Interviewer: The target is a bacterial CGGC domain-containing protein: MVKVGIIRCQQTEDTCPGTSCFVARDHGAAHFQPLGETSVVGFVSCGGCSGRRAVQRAQLLARKGAEVIMLSTCMVRGSYGGTMTCPYIGPMREAIERVTGLPIVNGTH

The starting nanobody, numbered sequentially along its chain, is: QVQLVESGGGLVQAGGSLRLSCAASGFGYNPNLQYWYRQAPGKEREWVAAIIAAIDHTEYADSVKGRFTISRDNAKNTVYLQMNSLKPEDTAVYYCYVSGTYDYWGQGTQVTVSA

Designer: All structures and changes in binding here come from computation, not measurement.

Interviewer: What happens with H57K in CDR2 and S99D in CDR3?

Designer: The pair is predicted to destabilize the complex greatly. In the starting template, His57 touches the target's Val2 and hydrogen-bonds to its Leu35 backbone, while Ser99 bonds to the backbone of target Ile104 and Asn106. The variant cannot be placed reliably, so its contacts are unknown.

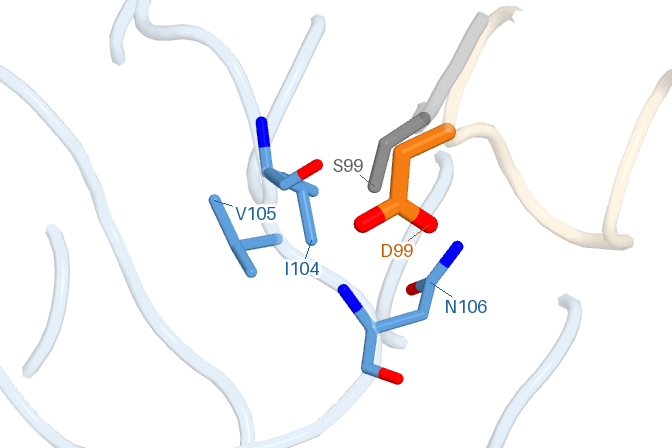
S99D overlaid on the template's pose near target Ile104, Val105 and Asn106, with the old side chain gray, the new orange and target residues blue. The close-ups each come from a single predicted structure, whose polar contacts are dashed; the text counts only contacts that most of the models share.

Interviewer: And N32I in CDR1 with G100S in CDR3?

Designer: These are predicted to destabilize the complex. Ile32 rests on target Pro103, as Asn32 does. Ser100 keeps glycine's backbone bond to target Asn106 and adds a hydrogen bond to Glu97. The contacts don't explain the loss, and the template stays.

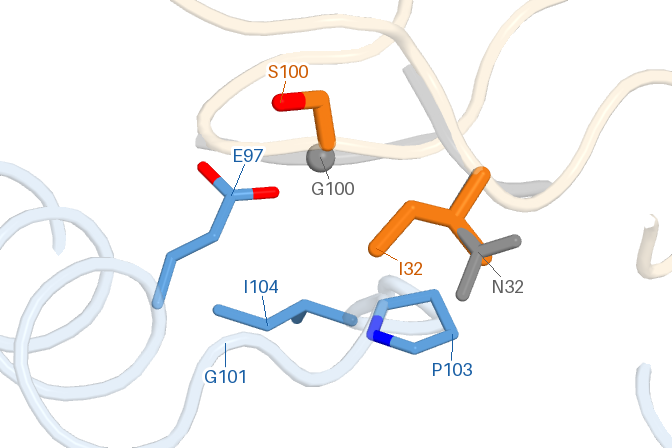
G100S and N32I beside target Glu97, Gly101, Pro103 and Ile104.

Interviewer: What about G28T and Y29F, both in CDR1?

Designer: Together they are predicted to stabilize the complex, and both enter the template. Neither residue at 28 makes lasting contact. Tyr29 only grazes target Glu97, whereas Phe29 lies against Arg98 in the same helix. An aromatic ring suits arginine's long side chain, though Thr28 could also contribute by restricting the loop.

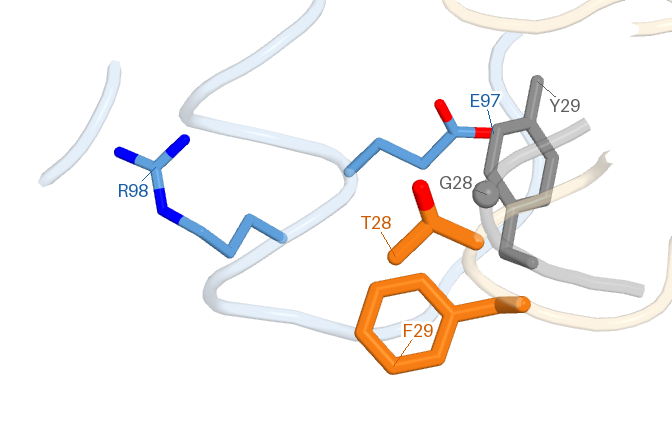
Y29F and G28T with target Glu97 and Arg98.

Interviewer: How does A54T in CDR2 fare?

Designer: It is also predicted to stabilize the complex, and it is carried forward. Neither alanine nor threonine holds a contact there, but neighboring Ile55 now reaches target Val2. The branched threonine may help indirectly by shaping the loop.

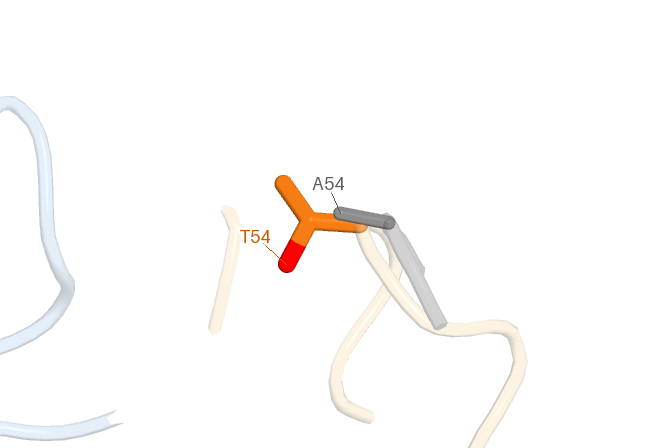
A54T, with no target residue close enough to draw.

Interviewer: Suppose N32K is combined with S99D.

Designer: Predicted stability is about unchanged, so neither is kept. Asn32 has no persistent contact in this template, while Lys32 reaches target Gly101 and Pro103. Asp99 sits against target Val105 and Asn106 and bonds through its backbone to Arg93, but gives up serine's bonds to the Ile104 backbone and Asn106 side chain. Gains and losses may cancel.

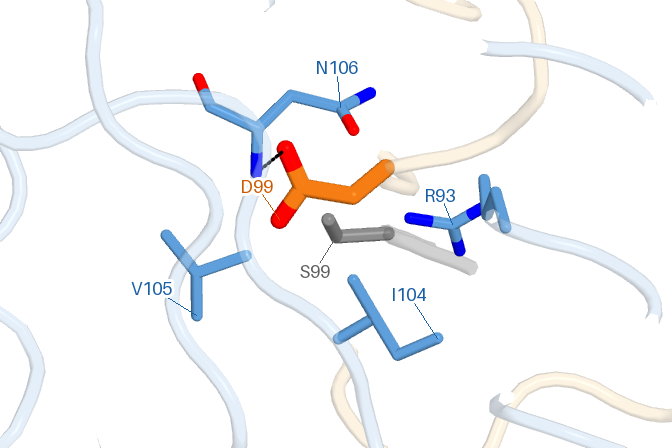
S99D among target Arg93, Ile104, Val105 and Asn106.

Interviewer: What of S99E and T101Y in CDR3?

Designer: They leave the predicted stability much as it is, and the template stands. Glu99 makes the same exchange of contacts as Asp99. Tyr101 trades threonine's backbone bond to target Arg93 for contact with Gly90, Pro91 and Glu94, a helix surface that can accommodate a broad ring.

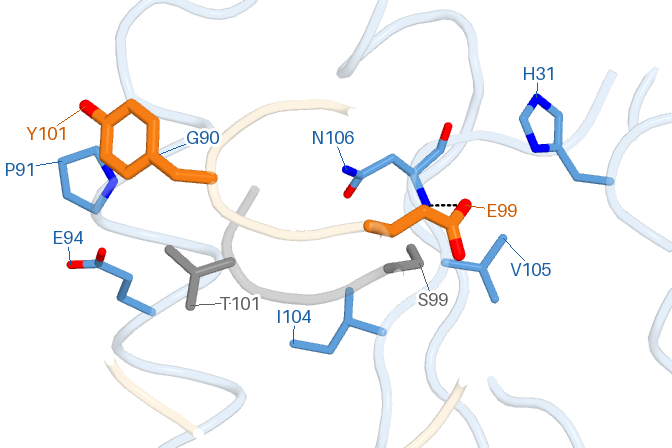
S99E and T101Y near target Gly90, Pro91, Glu94 and Ile104 to Asn106.

Interviewer: And I55R in CDR2 with G100Q?

Designer: That variant is predicted to destabilize the complex severely. Arg55 forms a salt bridge with target Glu67 but loses isoleucine's nonpolar contact with Val2. Gln100 bonds to target Glu97 instead of holding Asn106 through its backbone. Exposed polar pairs compete with water, so they may not repay what is lost.

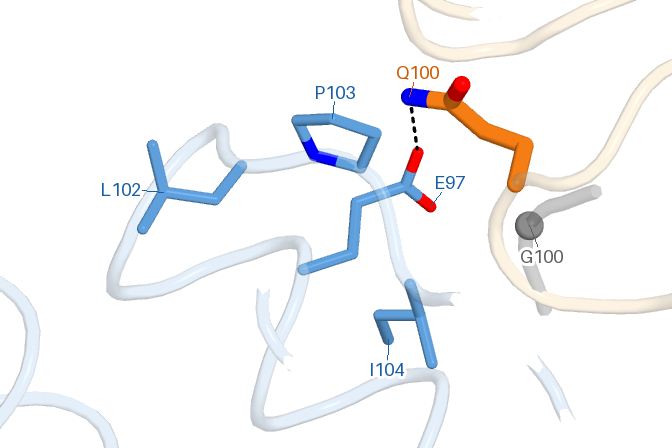
G100Q beside target Glu97, Leu102, Pro103 and Ile104.

Interviewer: How about Y35I in CDR1 with T101S?

Designer: The prediction is that they destabilize the complex. Ile35 still meets target Pro34, though without an aromatic face. Ser101 keeps the backbone bond to target Arg93 and adds bonds to Glu97, and Tyr102 engages Glu94. However, Ser99 lets go of target Asn106 and Ile55 leaves Val2, so gains along the helix may come at the expense of the strands.

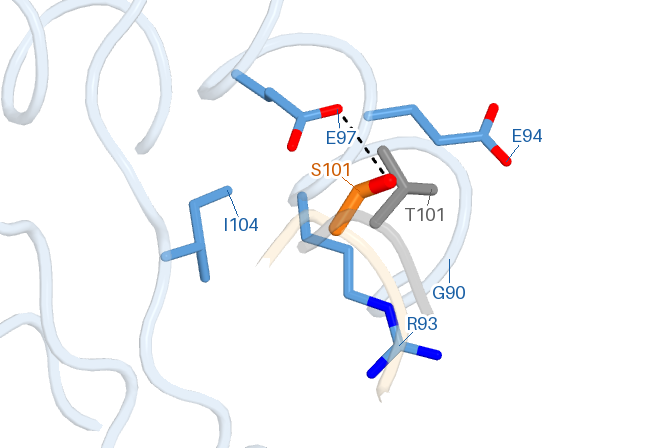
T101S with target Gly90, Arg93, Glu94, Glu97 and Ile104.

Interviewer: What do E59L in CDR2 and S99K do?

Designer: They are predicted to destabilize the complex sharply. In the template, Glu59 lies along target Pro34, Leu35 and Gly36, and Ser99 bonds to the strand at Ile104 and Asn106. No dependable binding mode emerges for the variant, and either mutation could be responsible.

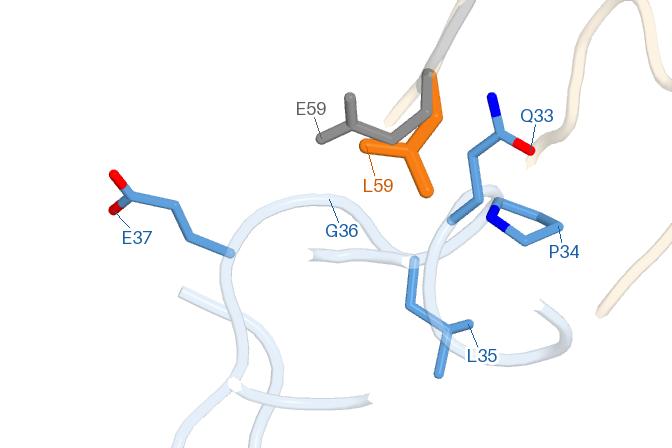
E59L overlaid on the template's pose, beside target Gln33 to Glu37.

Interviewer: What if N32K is paired with T101Y?

Designer: This pairing is predicted to stabilize the complex, and both join the template. Lys32 gains the contacts with target Gly101 and Pro103 that Asn32 lacks. Tyr101 gives up the backbone bond to target Arg93 and settles on Gly90, where the absence of a side chain leaves room for a ring. Each mutation appeared earlier in a neutral variant with an acidic residue at 99, which suggests that replacing Ser99 offset a benefit.

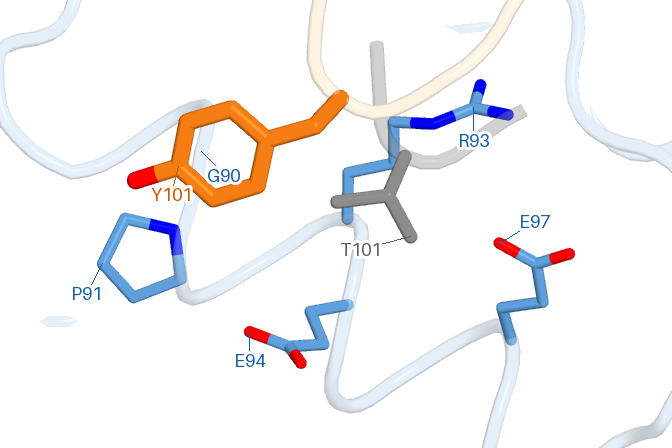
T101Y by target Gly90, Pro91, Arg93, Glu94 and Glu97.

Interviewer: And H57M with Y101T?

Designer: These are predicted to destabilize the complex. Met57 touches target Val2 and Leu35 but cannot make histidine's hydrogen bond, and Glu59 loses contact with that leucine. Thr101 merely brushes target Gly90, which tyrosine covers. Both changes plausibly cost something.

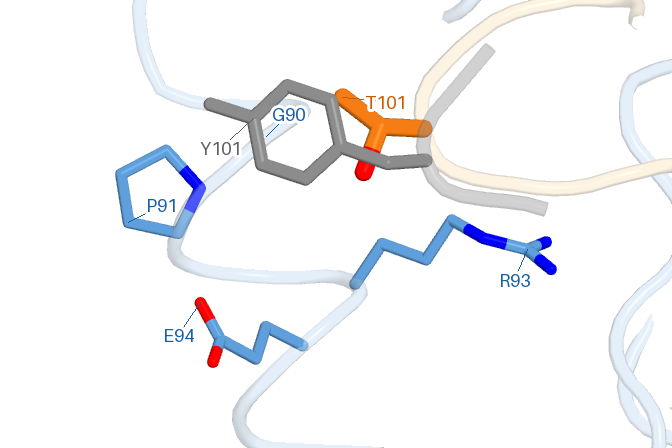
Y101T near target Gly90, Pro91, Arg93 and Glu94.

Interviewer: How does H57K do alongside D103N in CDR3?

Designer: The variant is predicted to destabilize the complex. Lys57 keeps target Val2 but loses the bond to the Leu35 backbone. Asn103 bonds to target Asn106, as aspartate does. Tyr101 gains helix contacts, while Ser99 loses its bonds to target Arg93 and Asn106. The lost hydrogen bonds may outweigh the added packing.

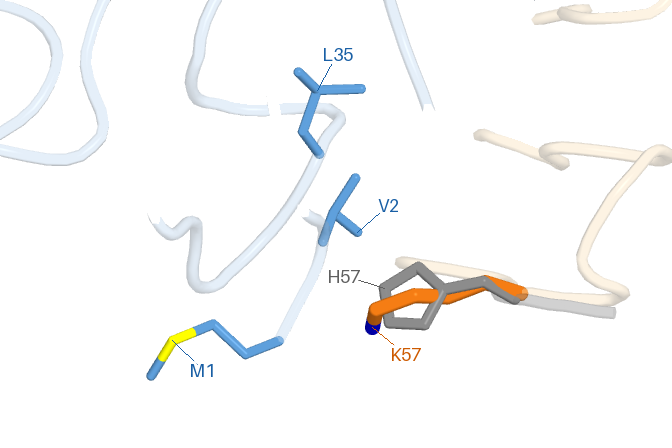
H57K beside target Met1, Val2 and Leu35.

Interviewer: What about E59R and S99R?

Designer: They are predicted to destabilize the complex heavily, with no trustworthy placement on the target. Bulky, positive arginines replace Glu59, beside target Pro34 to Gly36, and the small serine that bonds to the target's strand. Crowding or charge may be the cause, but the two mutations cannot be separated.

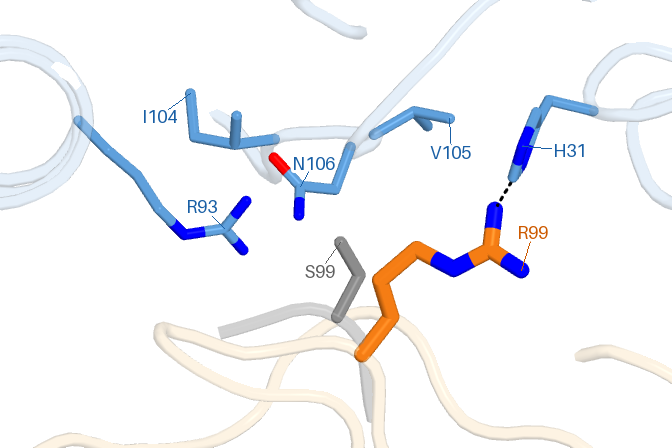
S99R with target His31, Arg93, Ile104, Val105 and Asn106.

Interviewer: And F29L by itself?

Designer: It is predicted to destabilize the complex. Phe29 lies against target Glu97 and Arg98, whereas Leu29 finds no stable partner. CDR1 appears to rearrange, with Pro31 moving onto the target and Lys32 leaving target Gly101 and Pro103. This single mutation suggests that the position needs the ring's size or flatness, beyond simple hydrophobicity.

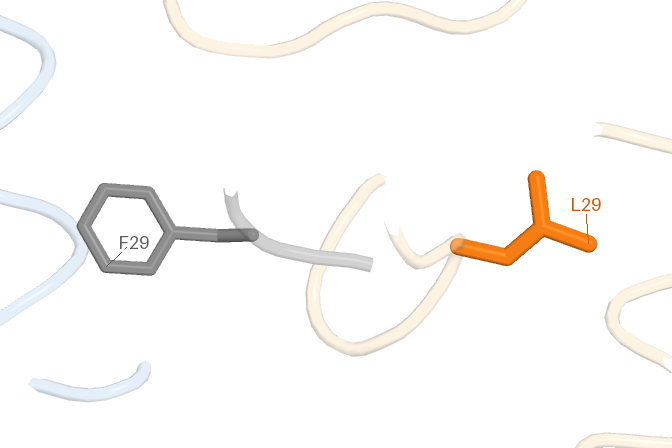
F29L with the template overlaid on the variant's pose, and no target residue near enough to draw.

Interviewer: What do H57K and S99D do in the current template?

Designer: Again they are predicted to destabilize the complex greatly. Lys57 retains target Val2 without bonding to Leu35. Asp99 holds the backbone of target Asn106 but loses the bonds to its side chain and to Ile104. Since Asp99 is tolerated alongside N32K, weakening both sites together may be what hurts so much.

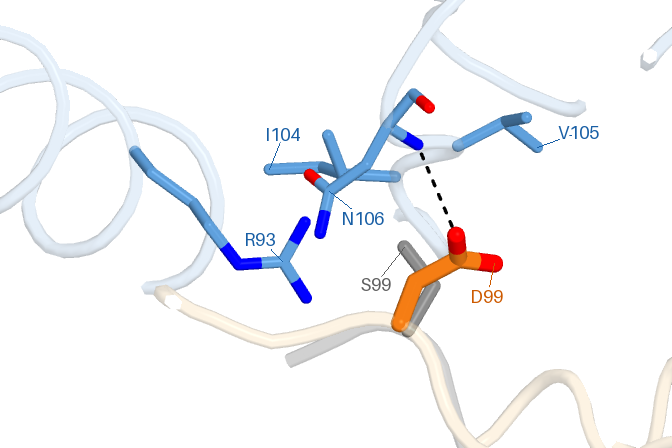
S99D near target Arg93, Ile104, Val105 and Asn106.

Interviewer: How about I52N in CDR2 with Y101S?

Designer: These are predicted to destabilize the complex strongly. Polar Asn52 abandons isoleucine's contact with target Val2 and only skims Pro103. Ser101 moves from target Gly90 to Arg93 and Glu94. The nanobody shifts, and Phe29 comes off the helix. Removing large side chains at separate sites probably loosens the whole fit.

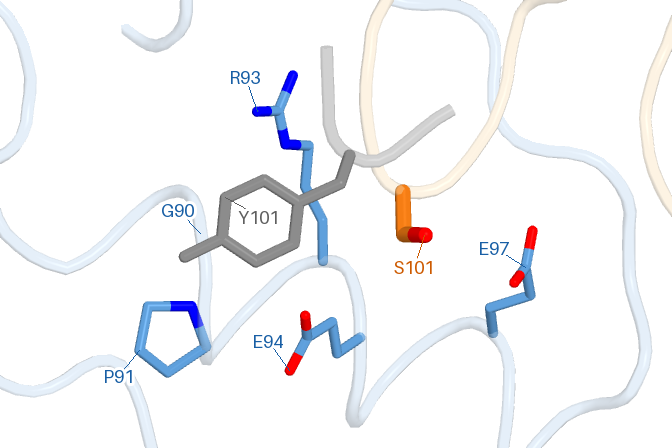
Y101S with target Gly90, Pro91, Arg93, Glu94 and Glu97.

Interviewer: What happens with Y35F and I55L?

Designer: They are predicted to destabilize the complex by a large margin. Phe35 still meets target Pro34, and Leu55 still meets Val2 and Glu67, although Phe29 loses target Arg98. Tyrosine's hydroxyl or isoleucine's branching may matter, but the contacts don't account for so large an effect.

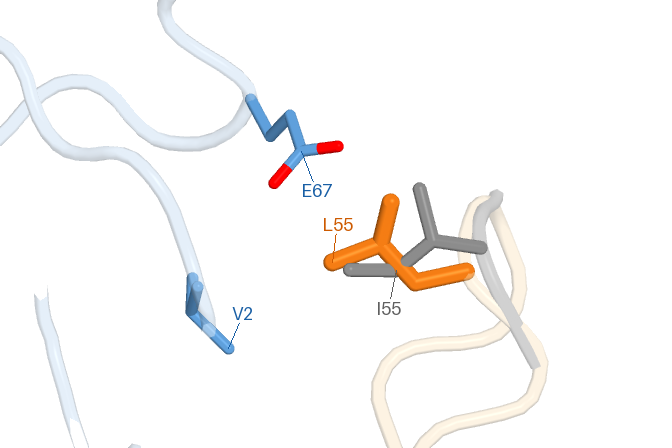
I55L beside target Val2 and Glu67.

Interviewer: And Y35W with Y102D in CDR3?

Designer: This pair is predicted to destabilize the complex substantially, so the template remains. Trp35 extends from target Pro34 to Val105. Asp102 forms a salt bridge with target Arg93, whereas Tyr102 hardly touches Asn106. Yet Phe29 loses target Arg98, and Ser99 loses its backbone bond to Arg93. The added bulk or new charge may displace the loops.

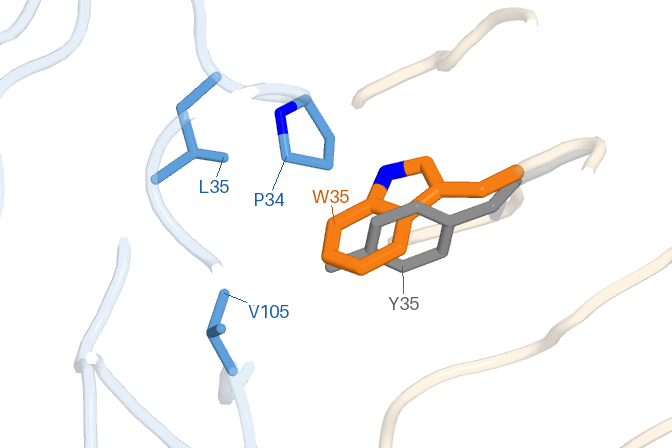
Y35W with target Pro34, Leu35 and Val105.

Interviewer: Which design comes out best overall?

Designer: The template carrying G28T, Y29F, N32K, A54T and T101Y. Its modelled interface is confident, and it is predicted to form a far more stable complex than the starting nanobody.

Its sequence is: QVQLVESGGGLVQAGGSLRLSCAASGFTFNPKLQYWYRQAPGKEREWVAAIIATIDHTEYADSVKGRFTISRDNAKNTVYLQMNSLKPEDTAVYYCYVSGYYDYWGQGTQVTVSA

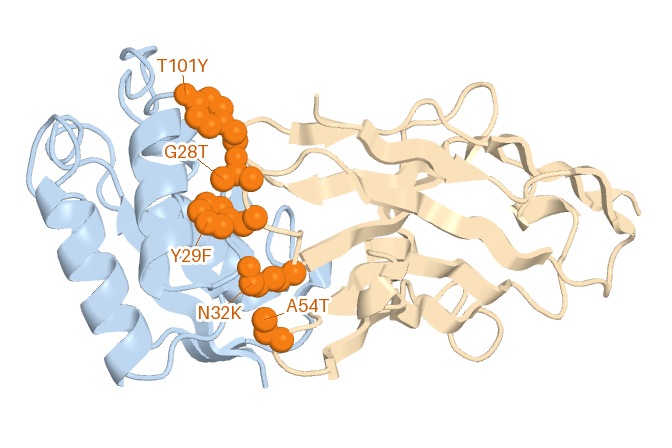
The final complex, with the target pale blue, the nanobody pale orange and the mutated side chains as orange spheres.

Interviewer: What does this target want from a binder?

Designer: The predictions favor aromatic rings against its helix: Phe29 on target Glu97 and Arg98, and Tyr101 on Gly90. They favor Lys32 reaching target Gly101 and Pro103, and threonine at 54 as indirect support. Ile52 and Ile55 supply nonpolar contact with target Val2, while Tyr35, Ala50, framework Trp47 and Glu59 surround target Pro34. Hydrogen bonds come from His57 to the target's Leu35 backbone, and from small Ser99 and Gly100, together with Asp103, around target Asn106.

The predictions disfavor leucine at 29 and, with less certainty because the mutations come in pairs, replacing Tyr35, Ile52, Ile55, His57, Glu59 or Gly100, or placing a long positive side chain at 99. A new salt bridge or hydrogen bond is no assurance of better predicted binding, especially when existing contacts are lost.